# Mutating a nanobody against Txp40

A tryptophan sits in a loop near the N-terminus of Txp40, an insecticidal toxin from Xenorhabdus. Together with a short strand and a helix, both rich in valines and acidic residues, it forms the site for this nanobody.

Target sequence: MVWVVDDERAEWAQIPRAAENKYDEWVRIIVENNRSPSDAARDIGDSNFKMLSGATELYTIRLSQRHRVLFTIDSVNEIVRVLQVGGHT

Starting nanobody: EVQLVESGGGLVQAGGSLRLSCAASGFTFRFSDMGWYRQAPGKQRVVVASITYYGDTNYANSVKGRFTISRDNAKNTVYLQMNSLKPEDTAVYYCARLLHGPSPIPSSWGQGTQVTVSS

Here is the predicted structure of the unmutated complex.
């Protein structure tokens, strides 16, 4: 199995170019280097990968001080399902 | 809703050229991988070319050097330039939206445009 990112149904906020570039880098590392979403977040640095407290299998990474990616991880099938891009914490 | 609308198909003589266009709407085109597929009569739909949202391209061996996929994010449009056309290129050509992955995984389809290459 190889990692796939499904952001087809994601809700998109307006985000600055720097946040877009960070999202792009995260996606590229996942799919081009076959890295888990947590490993890819580590590779780009300053992304604060974490699971949300009290939520079932919801994760975030930081794109900027104000903007996050909200997603789920299907580890069995290696699918990252993006729910929001640019949501606030 | 996702919409993919192909155009530019038609009848052309062998050795000729066509340019297919796919106008996309209802999703964030800038961040989507896109592809062209084709289906010849009685055969399965197969990938012809794909392009990632950051611009990397891949081609089926049967079309390398003859076909070029490209995109214009300002117009939300993906293109397939088809040169040196052969009768075996006769098919319905479909635009597809792809998941992000190391190989093309189609998730949405257009309705298709017919390309017919005659001798």

Nothing here is measured in a laboratory; all structures and binding effects are computed. Numbering is sequential along each chain rather than by an antibody scheme. Each variant is built on and compared with the working design, the best so far.

## Leucine 99 to isoleucine

The binder's Leu99, in CDR3, rests against target Val4, Asp6 and Glu8. Should isoleucine be adopted, the target is predicted to be held more tightly.

Ile99 keeps Val4 and Asp6, while its contact with Glu8 varies between models. No new contact explains the gain, though its shape may suit the strand better. The mutation is kept.

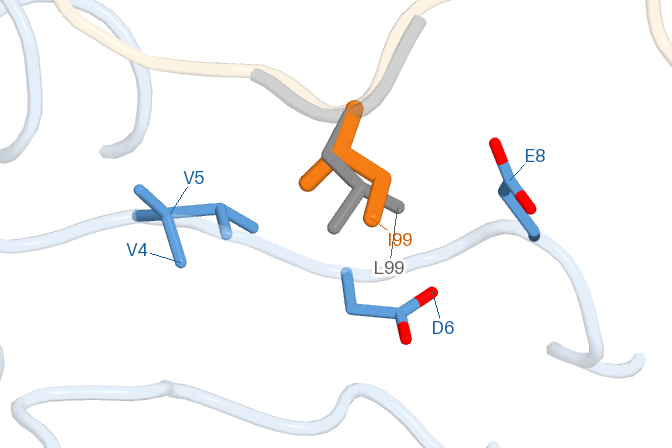
Leucine 99 (gray) to isoleucine (orange), with target Val4, Val5, Asp6 and Glu8 in blue. Each close-up shows one of several predicted models, with close polar atoms joined by dashes; the text counts only contacts that most of the models share.

## Histidine 100 to leucine

His100 in CDR3 pairs its backbone with that of target Val5, lies against Val5 and Val27, and hydrogen-bonds to Asp7. In the event of a change to leucine, predicted affinity falls sharply.

No reliable bound structure emerges. Leucine's side chain cannot hydrogen-bond to Asp7, which may be part of the cost. His100 stays.

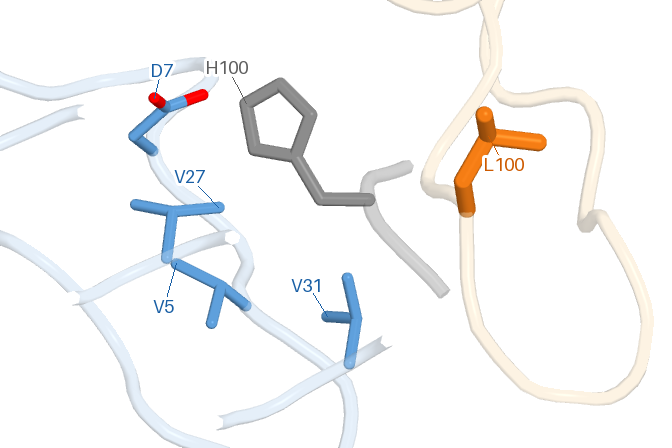
Histidine 100 to leucine, laid onto the earlier pose beside target Val5, Asp7 and Val27.

## Glycine 101 to isoleucine

Gly101 in CDR3 only grazes target Trp3, Val4 and Val31. Given isoleucine here, the model expects greatly diminished binding.

The variant cannot be placed with confidence. The loop may need glycine's small size or backbone freedom, so Gly101 remains.

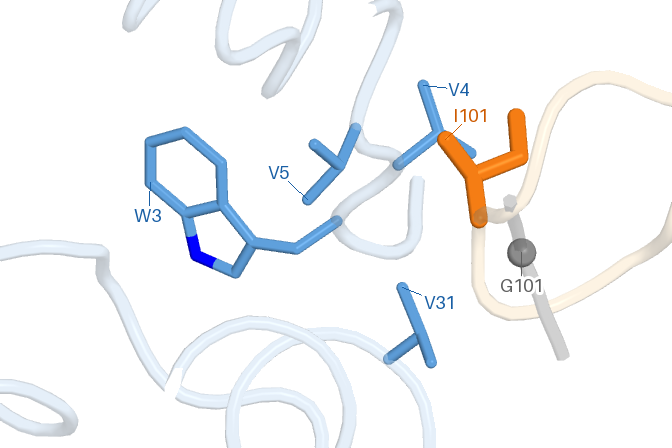
Glycine 101 to isoleucine, laid onto the earlier pose near target Trp3, Val4 and Val31.

## Threonine 28 to tyrosine

Thr28 in CDR1 leans on the target's loop tryptophan, Trp12. Tyrosine is predicted to render the nanobody more potent at binding than the working design.

Tyr28 keeps that contact and adds a hydrogen bond to target Glu20. Its long, hydroxyl-tipped ring probably serves both partners as threonine cannot. It is carried forward.

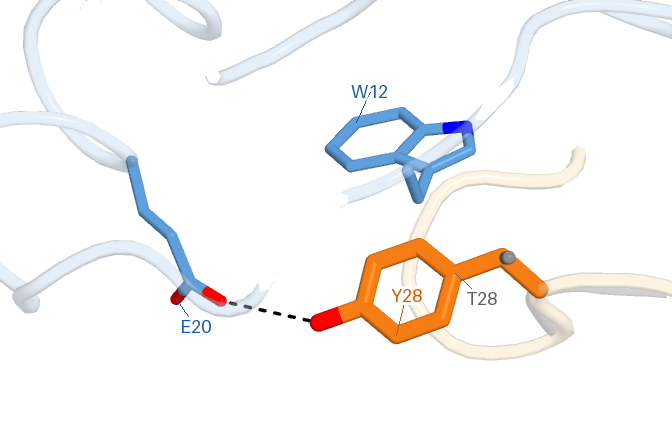
Threonine 28 to tyrosine, with target Trp12 and Glu20.

## Arginine 97 to serine and isoleucine 99 to arginine

In CDR3, Arg97 lies along target Glu8 and hydrogen-bonds to its backbone, while Ile99 touches Val4, Asp6 and Glu8. Serine at 97 with arginine at 99 is a large predicted loss for binding.

The model finds no convincing complex. Removing a positive charge beside Glu8 and placing one against Val4 could each hurt, but this pair cannot separate the effects. Neither is kept.

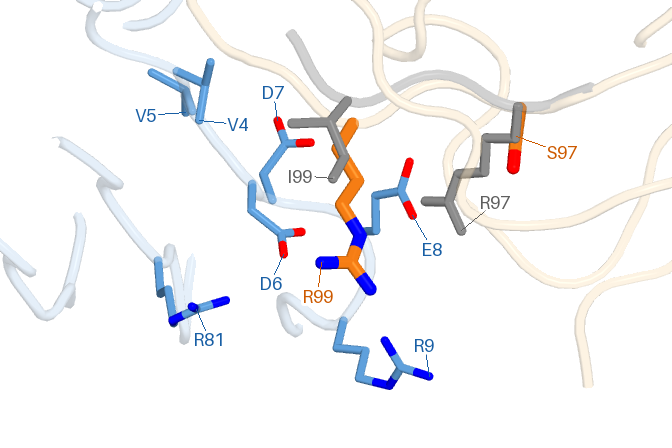
Arginine 97 to serine and isoleucine 99 to arginine, laid onto the earlier pose along target Val4 through Arg9.

## Serine 103 to glycine

Ser103 in CDR3 has no lasting contact with the target. Should glycine be adopted, the target is expected to be held about equally tightly.

Gly103 finds no steady partner either, suggesting that this side chain contributes little. The working design retains serine.

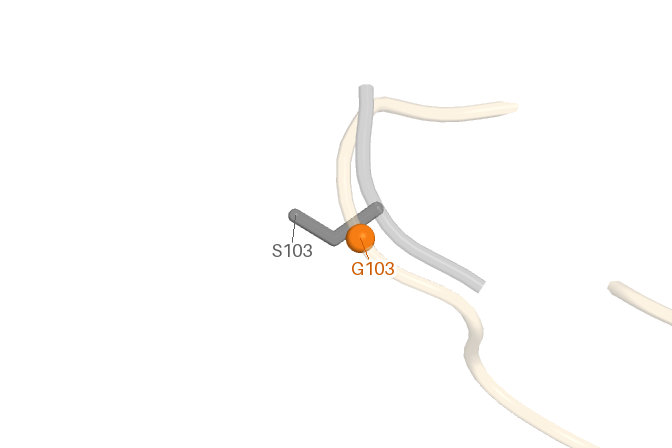
Serine 103 to glycine, with no target residue close enough to draw.

## Histidine 100 to tryptophan

The binder's His100 sits among target Val5, Asp7 and Val27. In the event of a tryptophan here, affinity is expected to drop steeply.

No dependable pose results. Tryptophan can donate a hydrogen bond, as histidine can, but its double ring probably cannot fit the same geometry. It is discarded.

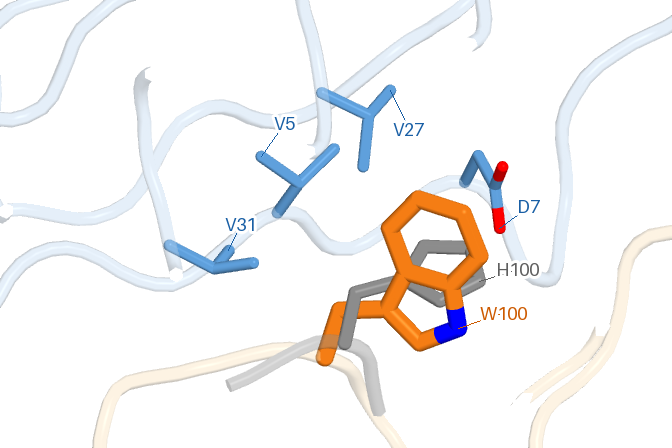
Histidine 100 to tryptophan, laid onto the earlier pose beside target Val5, Asp7 and Val27.

## Tyrosine 28 to alanine and histidine 100 to tyrosine

The binder's Tyr28 engages target Trp12 and Glu20, and its His100 meets Val5, Asp7 and Val27. Given alanine at 28 and tyrosine at 100, the model expects much weaker binding.

The bound arrangement is uncertain. Alanine would give up the ring against Trp12, and tyrosine may crowd the strand; either could be responsible. Both are dropped.

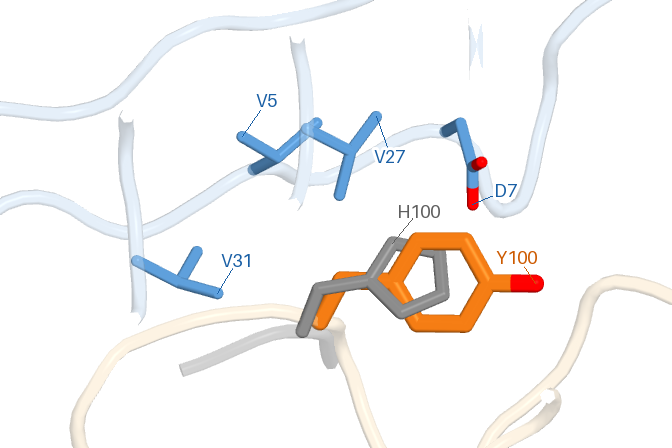
Histidine 100 to tyrosine, laid onto the earlier pose near target Val5, Asp7 and Val27.

## Isoleucine 99 to arginine

The binder's Ile99 covers target Val4, Asp6 and Glu8. Arginine alone is predicted to make the nanobody far less potent at binding.

There is no trustworthy pose even with Arg97 present. Despite the nearby acids, this position seems to need compact hydrophobic packing against Val4. Ile99 stays.

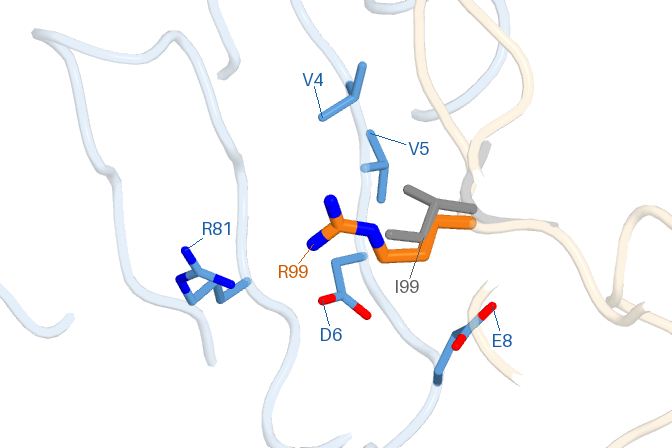
Isoleucine 99 to arginine, laid onto the earlier pose near target Val4, Asp6, Glu8 and Arg81.

## Phenylalanine 31 to tyrosine and isoleucine 99 to valine

Phe31 in CDR1 nestles among target Trp12, Glu20, Tyr23 and Asp24, while the binder's Ile99 meets Val4, Asp6 and Glu8. Tyrosine at 31 with valine at 99 is a heavy loss for computed binding.

Tyr31 loses Asp24, and the shorter Val99 retains only Asp6. Thinner packing at either position could explain the result. Neither mutation is adopted.

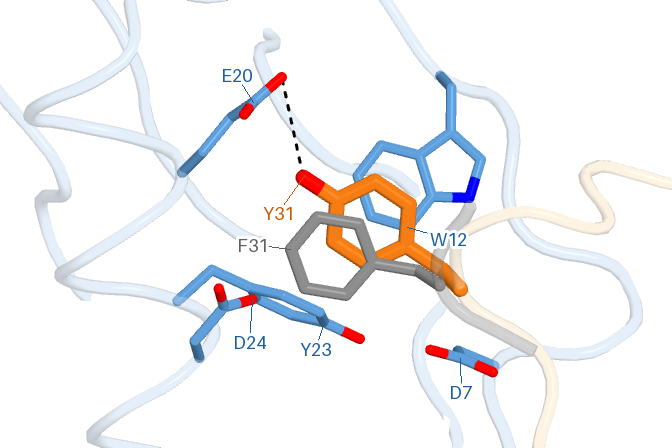
Phenylalanine 31 to tyrosine, with target Trp12, Glu20, Tyr23 and Asp24.

## Glycine 101 to asparagine and proline 102 to glutamine

In CDR3, Gly101 brushes target Val4 and Val31, and Pro102 rests on Val2. Should asparagine and glutamine replace them, the target is predicted to be held far more weakly.

Asn101 just reaches target Arg81, Gln102 has no stable partner, and the binder's Ile99 loses Val4. This suggests that the loop shifts, though the blame cannot be divided. Both original residues remain.

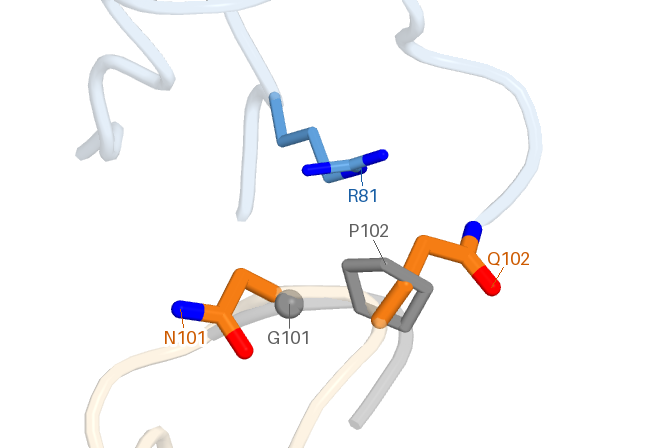
Glycine 101 to asparagine and proline 102 to glutamine near target Arg81, with the old binder laid onto the new pose.

## Tyrosine 28 to isoleucine

The binder's Tyr28 touches target Trp12 and hydrogen-bonds to Glu20. In the event of a switch to isoleucine, modelled affinity decreases greatly.

Ile28 keeps only Trp12. The binder's Phe31 also loses target Tyr23 and Asp24, and its Tyr53 loses a hydrogen bond to the Asp24 backbone. Tyr28 may help seat its neighbours on the helix, and it is retained.

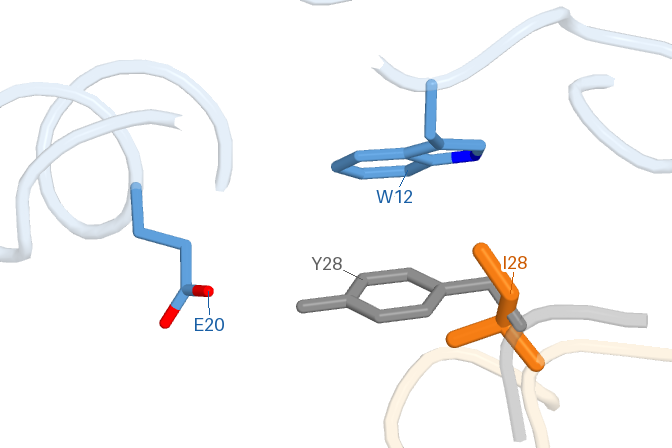
Tyrosine 28 to isoleucine, with target Trp12 and Glu20.

## Phenylalanine 31 to tryptophan and aspartate 56 to serine

The binder's Phe31 contacts target Trp12, Glu20, Tyr23 and Asp24, while Asp56 in CDR2 lies near the similarly charged target Glu32. Given tryptophan at 31 and serine at 56, the model expects improved binding.

Trp31 keeps the same partners, Ser56 makes no steady contact, and Tyr28 loses its hydrogen bond to Glu20, so that bond appears dispensable here. A broader ring, relief of charge repulsion, or both may supply the gain. Both mutations enter the working design.

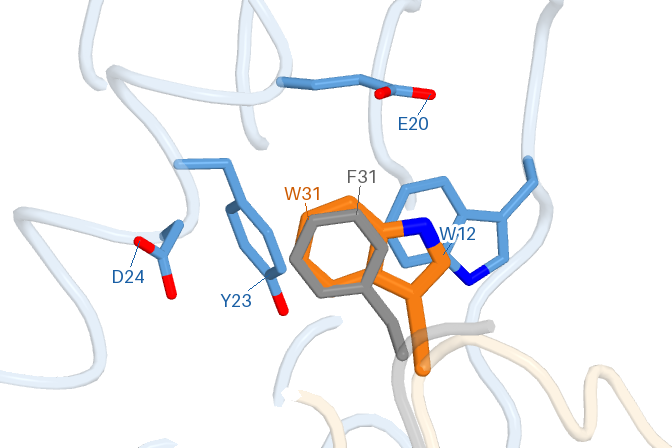
Phenylalanine 31 to tryptophan, with target Trp12, Glu20, Tyr23 and Asp24.

## Tyrosine 54 to methionine

Tyr54 in CDR2 lies against target Arg28 and hydrogen-bonds to Glu32. Methionine is expected to leave the nanobody much less potent at binding.

Met54 gives up both contacts and touches target Asp24 instead. A flexible chain apparently cannot replace the flat ring and its hydroxyl. Tyr54 stays.

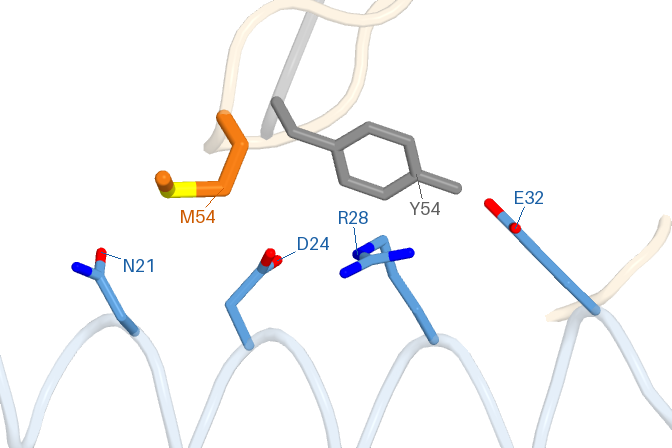
Tyrosine 54 to methionine, with target Asp24, Arg28 and Glu32.

## Histidine 100 to tyrosine

The binder's His100 hydrogen-bonds to target Val5 and Asp7 and touches Val27. Tyrosine on its own is a large predicted loss for binding.

As with leucine and tryptophan, no credible complex is found. Histidine's combination of size and polarity probably matters, and it is kept.

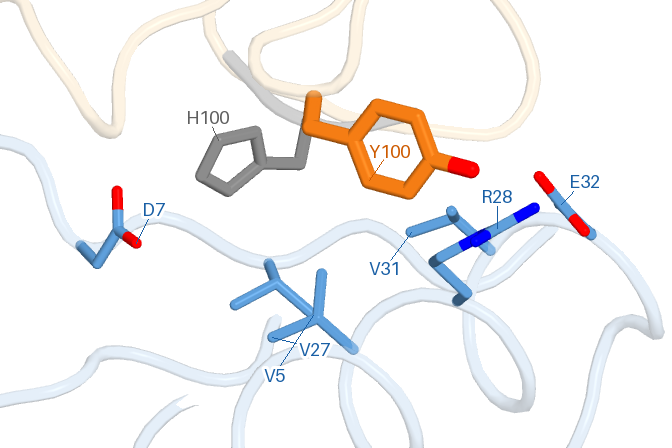
Histidine 100 to tyrosine, laid onto the earlier pose beside target Val5, Asp7, Val27 and Val31.

## Serine 107 to tyrosine

Ser107 in CDR3 hydrogen-bonds to target Glu8. Should tyrosine be adopted, the target is predicted to be held more weakly.

Tyr107 presses against Glu8 without that bond, and the binder's Arg97 loses its salt bridge to Glu8. The ring likely disturbs this polar network, so serine remains.

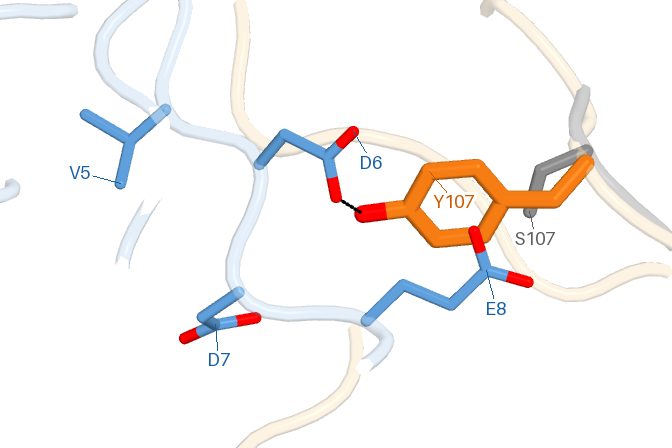
Serine 107 to tyrosine, with target Val5 through Glu8.

## The resulting design

The best design combines threonine 28 to tyrosine, phenylalanine 31 to tryptophan, aspartate 56 to serine and leucine 99 to isoleucine. It is predicted to bind far better than the start, with a confidently modelled interface.

Final nanobody: EVQLVESGGGLVQAGGSLRLSCAASGFYFRWSDMGWYRQAPGKQRVVVASITYYGSTNYANSVKGRFTISRDNAKNTVYLQMNSLKPEDTAVYYCARLIHGPSPIPSSWGQGTQVTVSS

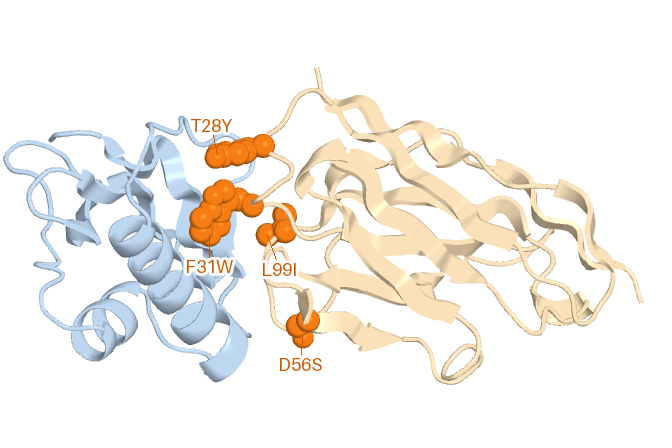
The final complex, with the target pale blue, the binder pale orange and the mutated side chains as orange spheres.

## What the predictions favor

Along the target's strand and adjoining loops, the predictions favor a closely fitted CDR3. It has isoleucine at 99 against Val4, histidine at 100 bonding to Val5 and Asp7, glycine at 101, and proline at 102 on Val2. Arginine at 97 and a small polar residue at 107 hold target Glu8.

Around target Trp12 and the helix, they favor aromatic binder residues: tyrosine at 28 on Trp12, at 53 on Asp24, and at 54 across Arg28 and Glu32. Tryptophan at 31 and neutral serine at 56 are supported only as a pair.

They argue against replacing His100, adding bulk at 101 or 107, placing arginine at 99, or trading the rings at 28 and 54 for aliphatic chains. Even on this acidic surface, positive charge seems useful only where it fits.